# Designing a minibinder for a halobacterial universal stress protein

The target is a nucleotide-binding universal stress protein (UspA family) from Halobacteria: MYESILVPVDGSEPSDAAVEHACSIAGGDDATVHLVHAVEHPDRGMMGGRVPETIIDELWQEGEDVVEAAAETVRDAGLHAETVVVEGSAPEEIGDYAETHDVDLVVMGTHGRSGLERYLLGSTTERTIRTVHRPMLTVESPP

The starting design is a 70-residue minibinder: GYELHVSLFEKFKDKDGKPMISEVKIDIKMDKKGNVTVTEEYILYELLPDGDFKLVKKDVKIIKNGLISN

Co-folded model of the target and the binder:
């Protein structure tokens, strides 16, 4: 029974499916679903040069909108929701949050086949599986 | 038809201290006639020092197979 569930979200259909699944497996009305969005540091995602503050602000605002929309889904299911937007690499920030908040389970959505059969894949899901030390549930969306 | 695929990953160390990852995959499939199949796959990986994964074991079983009528 899971009382503290972490769901990384990005507003995609797989992440929406992960939120719904987390709500279905939560351990009761006192369970908390933590919704996290990681904003990749702009310098890592861009070739040289300065990133305008307006772009950074837009990325942050998008993250806040995403976690709040997911939180509404959680609250509509009768559960407690906590939201957080962090700057950093998603696998590392997900792992740090899970340890800091003593999370019982991480639930992530994915397109297509999950699993570790694809060695050396750099997907966020694969890297998160490698990094997180808590049980992790992946939910695959049909094609 | 309808499909749902869910995997639970857990990390642990075996009796020799090797870092391992288990995957329990549940597949639910319903065809257009309402036949439902639920399968469970148990997949065991060894996490290698260079970060790669090595498949160690894979077991598959059918948990449920039958017609659902409404």
């Amino acid at each position: 029974m899971y009382e503290s569930i972490l769901v990384p979200v990005d507003g995609s259909e797989p992440s929406d499916a992960a939120v719904e699944h987390a709500c279905s497996i939560a351990g009761g009305d006192d369970a908390t679903v933590h919704l996290v969005h990681a904003v990749e540091h702009p310098d890592r995602g861009m070739m040289g040069g300065r990133v305008p503050e307006t772009i950074i602000d837009e990325l942050w605002q998008e993250g806040e909108d995403v976690v709040e929309a997911a939180a509404e889904t959680v609250r509509d299911a009768g559960l407690h929701a906590e939201t957080v937007v962090v700057e950093g690499s998603a696998p590392e920030e997900i792992g740090d949050y899970a340890e800091t908040h003593d999370v019982d389970l991480v639930v992530m959505g994915t397109h297509g086949r999950s699993g570790l059969e694809r060695y050396l894949l750099g997907s966020t899901t694969e890297r998160t599986i490698r990094t997180v030390h808590r049980p992790m549930l992946t939910v695959e969306s049909p094609p | 038809g309808y499909e749902l695929h869910v995997s639970l990953f857990e990390k642990f160390k075996d009796k020799d201290g090797k870092p391992m990852i288990s995957e329990v995959k549940i597949d639910i499939k319903m065809d257009k006639k309402g036949n439902v199949t639920v399968t469970e796959e148990y997949i065991l990986y060894e996490l290698l020092p260079d970060g790669d994964f090595k498949l160690v074991k894979k077991d598959v079983k059918i948990i449920k197979n039958g017609l659902i009528s409404n």

The site centers on the target's strand M136 to V139, with neighbors P135 and E140, and extends to L116, Y119, I129 and R130. The binder's first strand runs alongside, joined to it by backbone hydrogen bonds from binder H5, S7 and F9.

All structures and outcomes here are computed, so they forecast binding without measuring it. Each variant is built from the running best and compared with it.

## Variant 1

What happens with S to F at position 7 and L to V at position 55? Binder S7 pairs with the backbone of target T138, while L55 has no lasting contact.

Prediction: The variant scores far below the starting design, and the model cannot place it reliably. A bulky ring may crowd the paired strands, though V55 could also contribute.

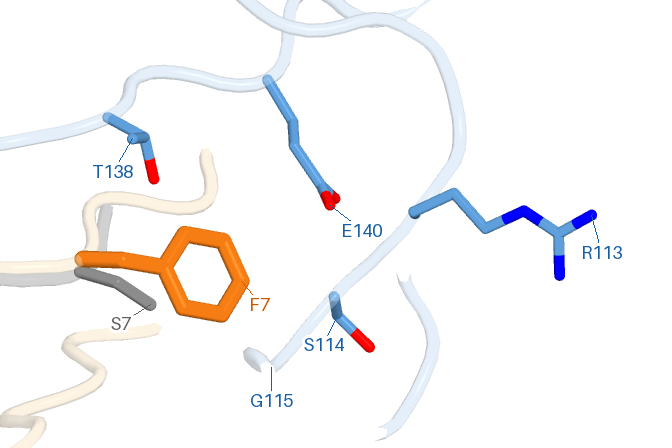
S to F at position 7 near target T138 and E140, with the old side chain gray, the new one orange and target residues blue. In every panel, a dashed line is a polar contact in that particular model; the description keeps to bonds found in a majority of the models.

## Variant 2

How do F to N at position 9 and D to V at position 52 fare? Binder F9 rests against target L116, I129 and T138 and pairs with the M136 backbone. D52 grazes target R130.

Prediction: These mutations are expected to hurt badly, and no dependable binding mode emerges. Small, polar asparagine probably cannot replace a ring in this largely hydrophobic patch.

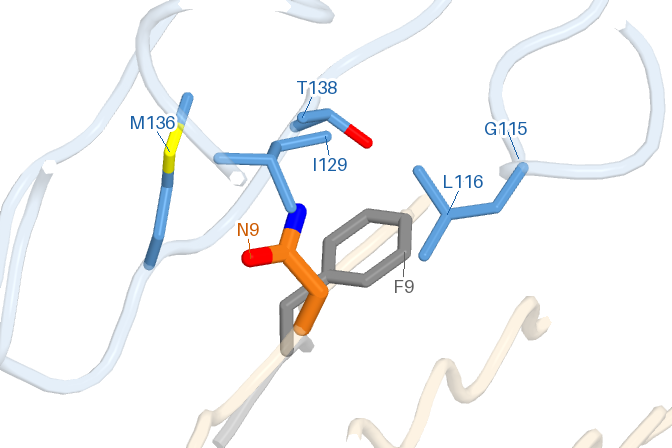
F to N at position 9, overlaid on the earlier pose, with target L116, I129, M136 and T138.

## Variant 3

What about L to F at position 8 with K to L at position 11? Binder L8 touches target L137. K11 lies against target R130 and hydrogen-bonds to the backbone of I129, R130 and V132.

Prediction: The score falls far below the running best, with the binder's position uncertain. Leucine's side chain cannot donate hydrogen bonds, a plausible cost, but F8 may share the blame.

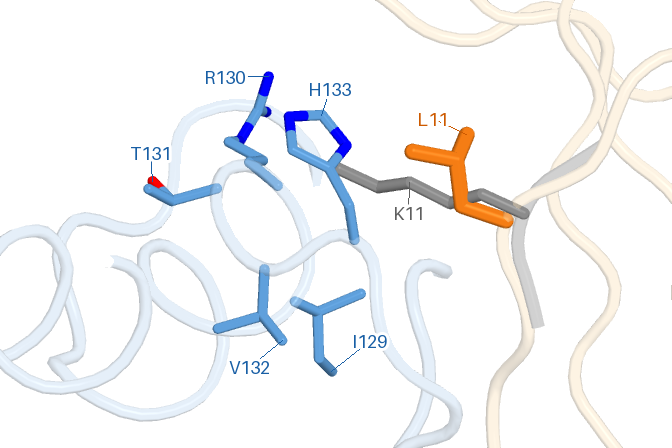
K to L at position 11, overlaid on the earlier pose, beside target I129 to H133.

## Variant 4

What follows from E to F at position 10 and D to N at position 52? Binder E10 leans on target P135, and D52 brushes R130.

Prediction: The pair is expected to hurt, and the docking becomes unreliable. Aromatic rings often suit proline, so the contacts offer no clear explanation. Losing a negative charge near R130 is one possibility.

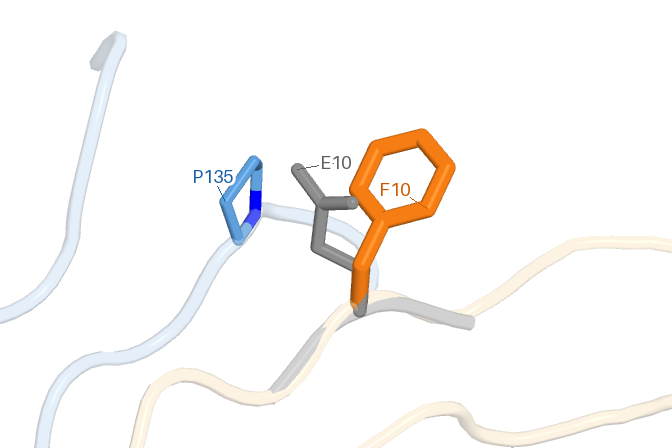
E to F at position 10 beside target P135.

## Variant 5

How does the binder take L to Y at position 8 and E to M at position 10? The old side chains meet target L137 and P135, respectively.

Prediction: It scores below the running best and has no well-defined placement. Tyrosine may fit poorly where leucine sat, although its effect cannot be separated from methionine's.

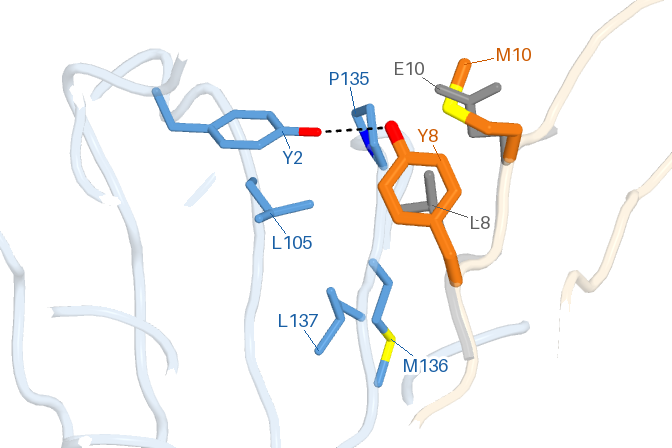
L to Y at position 8 and E to M at position 10, with target Y2, L105 and P135 to L137.

## Variant 6

What do F to Y at position 9 and G to Y at position 51 do? Binder F9 contacts target L116, I129, M136 and T138, and the G51 backbone hydrogen-bonds to R130.

Prediction: Together they are expected to help, and this becomes the running best. Y9 keeps the old contacts and adds a hydrogen bond to the target's L116 backbone. Y51 retains the bond to R130 and binder D52 gains one, while K11 loses its I129 bond and its packing against R130. Adding a hydroxyl while keeping the ring may be useful, but neither mutation is tested alone.

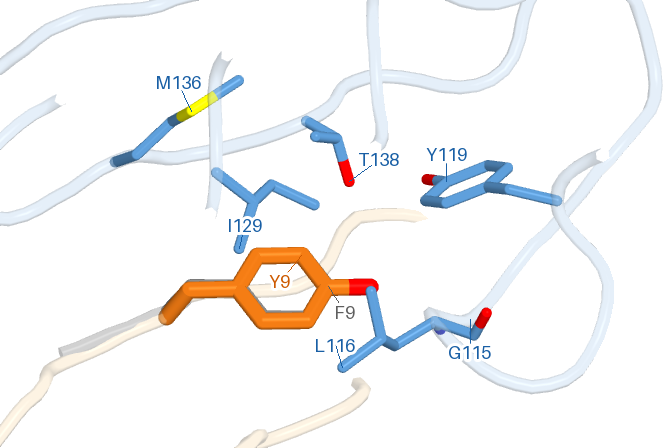
F to Y at position 9 among target L116, Y119, I129, M136 and T138.

## Variant 7

Where do F to K at position 53 and D to H at position 59 lead? Binder F53 sits against target L116, while D59 makes no regular contact.

Prediction: This variant scores far above the running best and replaces it. The pose shifts: K53 has no stable partner, but H59 hydrogen-bonds to target Y2 and packs against Y2 and P135. Binder H5 gains target R118 and I21 gains I129, while L8 loosens from L137 and Y9 leaves L116. Histidine's polar ring plausibly anchors the helix, though losing F53 may also encourage the move.

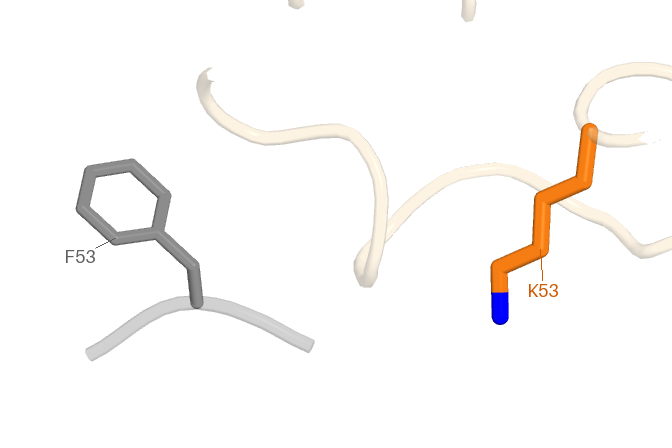
F to K at position 53, with the old binder overlaid on the new pose and no target residue close enough to draw.

## Variant 8

What comes of K to N at position 11 and K to V at position 25? Binder K11 now bonds to the target's R130 backbone, and K25 touches Y119.

Prediction: The score is about level, so the running best stays. N11 bonds to the backbone of target I129 and V132, V25 has no lasting contact, and binder H5 stops packing against R118. Asparagine seems able to stand in as a hydrogen-bond donor.

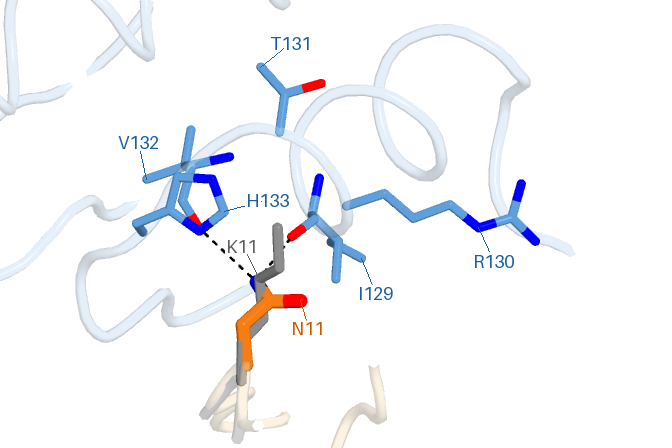
K to N at position 11 beside target I129 to H133.

## Variant 9

What is the effect of L to F at position 4 and H to D at position 59? Binder L4 packs against target H21, and H59 engages Y2 and P135.

Prediction: A large drop is expected, and the model finds no convincing complex. Restoring aspartate removes the ring that met Y2 and P135, which fits an anchoring role for H59, although F4 may also interfere.

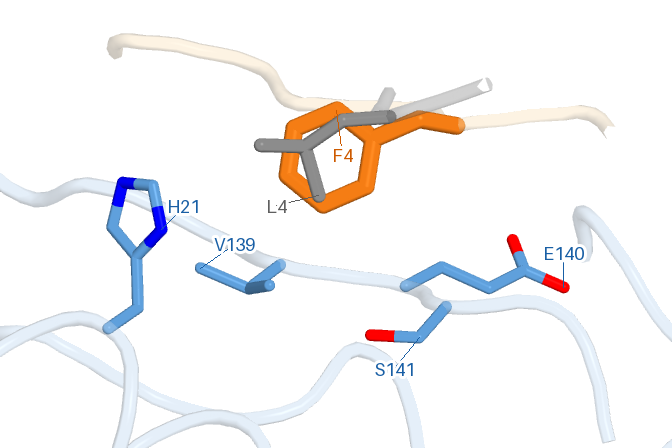
L to F at position 4 near target H21 and V139 to S141.

## Variant 10

How do L to A at position 8 and G to Q at position 66 compare? Binder L8 now only skims target L105 and P135 to L137. G66, in the helix, lightly touches target S24 and I25.

Prediction: The variant lands far below the running best, without a trustworthy pose. Such faint contacts explain little. Leucine may support the binder's own fold, or glutamine may need room that glycine did not.

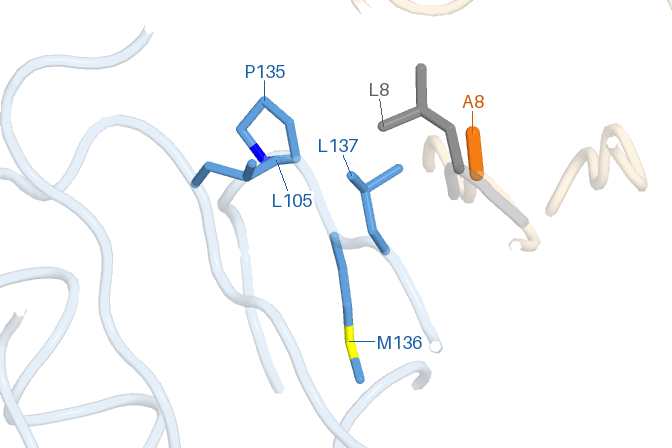
L to A at position 8 with target L105 and P135 to L137.

## Variant 11

What happens with I to F at position 21 and K to L at position 25? On the binder's second strand, I21 meets target I129 and K25 meets Y119.

Prediction: The mutations are expected to hurt severely, leaving the arrangement unresolved. Phenylalanine may be too bulky beside I129, but L25 is not ruled out.

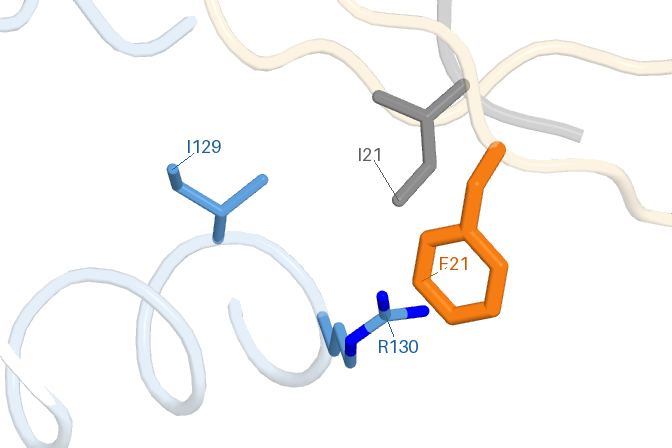
I to F at position 21, overlaid on the earlier pose, with target I129 and R130.

## Variant 12

What about L to W at position 8 and K to F at position 25? Binder L8 lies loosely near target L105 and P135 to L137, and K25 rests on Y119.

Prediction: This design scores far below the running best and cannot be docked with confidence. Larger and smaller replacements for L8 have all fared poorly, suggesting that leucine's shape matters, though each came with another mutation.

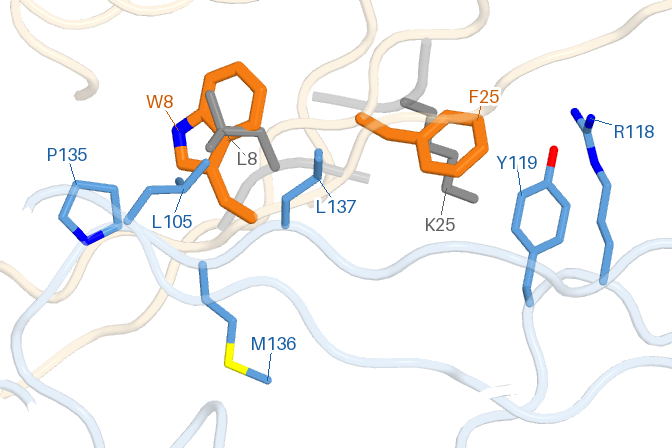
L to W at position 8 and K to F at position 25, overlaid on the earlier pose, with target L105, R118, Y119 and P135 to L137.

## Variant 13

What do Y to F at position 9 and Y to G at position 51, both starting residues, do here? Binder Y9 touches target I129 and T138 and pairs with M136. Y51 has no persistent contact.

Prediction: The reversal is expected to hurt greatly, and the placement becomes doubtful. At least one tyrosine appears to matter, yet the contacts do not show why. Y51 might steady the helix better than flexible glycine.

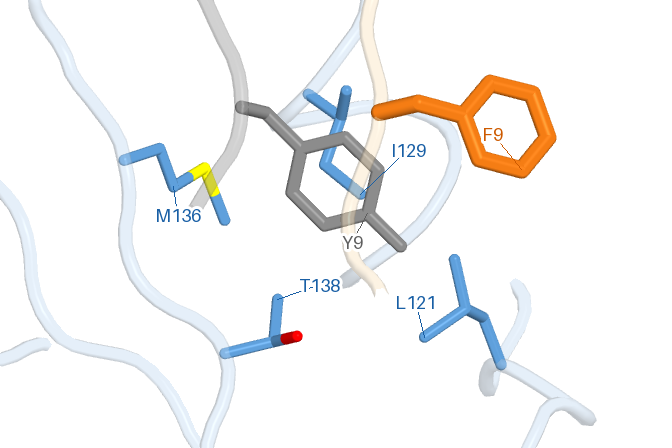
Y to F at position 9, overlaid on the earlier pose, with target L121, I129, M136 and T138.

## Variant 14

How do K to L at position 25 and N to T at position 70 fare? Binder K25 contacts target Y119. The terminal N70 touches target S24 and hydrogen-bonds to its backbone.

Prediction: The result is far below the running best. L25 only grazes target R118, and T70 has no firm contact. Binder H5 loses R118 and L67 loses target I25, although E10 settles against P135. Threonine may be too short to secure the end of the helix.

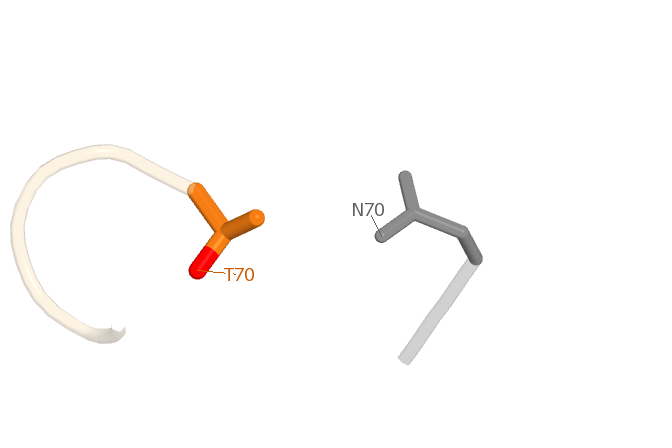
N to T at position 70, with the old binder overlaid on the new pose and no target residue close enough to draw.

## Variant 15

What follows from E to W at position 10 and D to T at position 27? Binder E10 only just reaches target P135, and D27 has no consistent contact.

Prediction: The pair is expected to help and is carried forward as the running best. W10 packs against P135, while T27 still lacks a partner. Binder H5 loses its hydrogen bond to R118, and N70 its packing against S24. Tryptophan's broad face may suit proline in this pose, but F and M appeared in lower-scoring variants earlier, so hydrophobicity alone is no guarantee. T27 may also contribute.

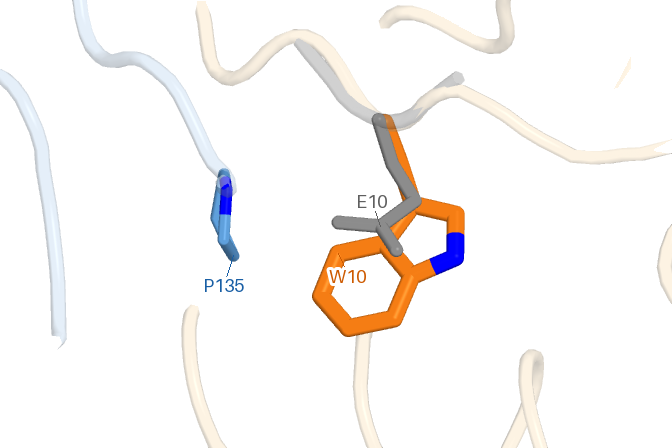
E to W at position 10 beside target P135.

## Variant 16

What is the effect of V to E at position 6 and I to S at position 63? Binder V6 packs against target L137 and V139, and I63 against Y2, I25 and L137.

Prediction: The score drops far below the running best, with no credible pose. Both mutations put polar groups against a hydrophobic surface, where shedding water is probably costly.

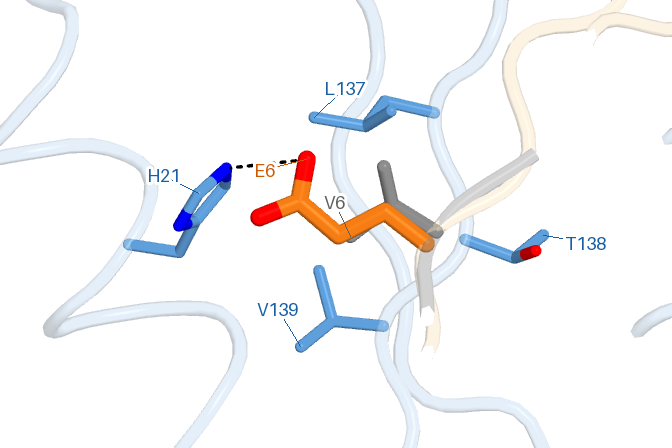
V to E at position 6 with target H21 and L137 to V139.

## Variant 17

What comes of H to Q at position 59 and I to K at position 63? Binder H59 bonds to target Y2 and touches P135, while I63 covers Y2, I25 and L137.

Prediction: These mutations are expected to hurt heavily, and the model cannot settle on a complex. Glutamine lacks histidine's ring and lysine brings charge into a greasy patch, so either could be responsible.

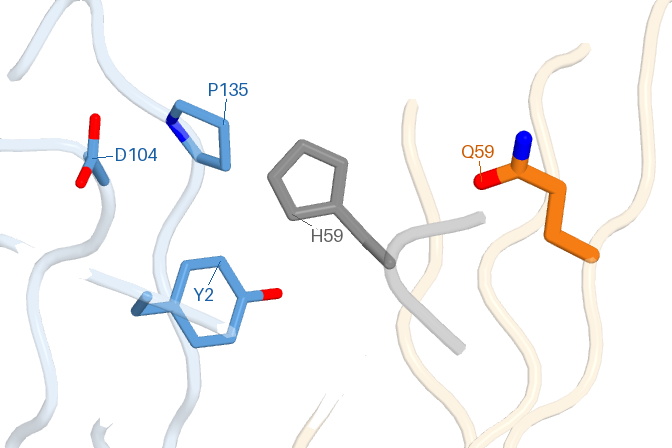
H to Q at position 59, overlaid on the earlier pose, with target Y2, D104 and P135.

## What this target wants

Variant 15 is the overall best, scoring far above the start with a confidently predicted interface. It carries Y9, W10, T27, Y51, K53 and H59: GYELHVSLYWKFKDKDGKPMISEVKITIKMDKKGNVTVTEEYILYELLPDYDKKLVKKHVKIIKNGLISN

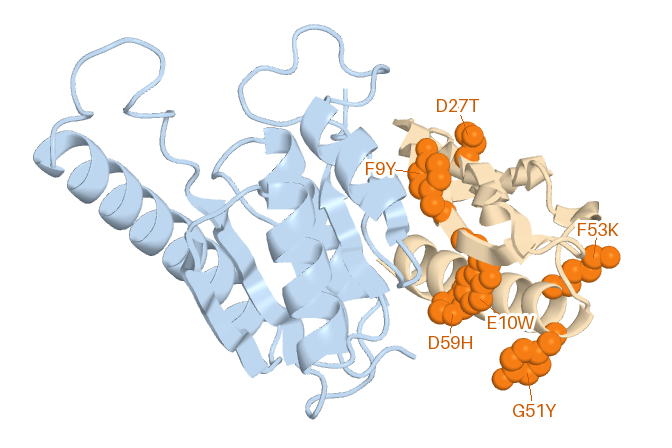
The final complex, with the target pale blue, the binder pale orange and side chains that differ from the start as orange spheres.

The predictions favor a binder strand whose positions 5, 7 and 9 pair with the backbone of target E140, T138 and M136. Along it, they favor hydrophobic L4 against target H21, V6 against L137 and V139, and the rings of Y9 against I129 and T138 and W10 against P135. Position 11 seems to need a hydrogen-bond donor, K or N, for the target backbone around R130. On the second strand, binder I21 also meets I129.

On the helix, they favor H59 against target Y2 and P135, followed by hydrophobic I62, I63 and L67 covering M1, Y2, H21, I25 and L137. Binder N70 adds a hydrogen bond to target S24.

Since mutations came in pairs, the cautions are tentative. The predictions argue against extra bulk at binder positions 4, 7 and 21, polar or charged residues at 6 and 63, losing the ring at 9 or 59, replacing L8 or N70, and reverting Y9 and Y51 together.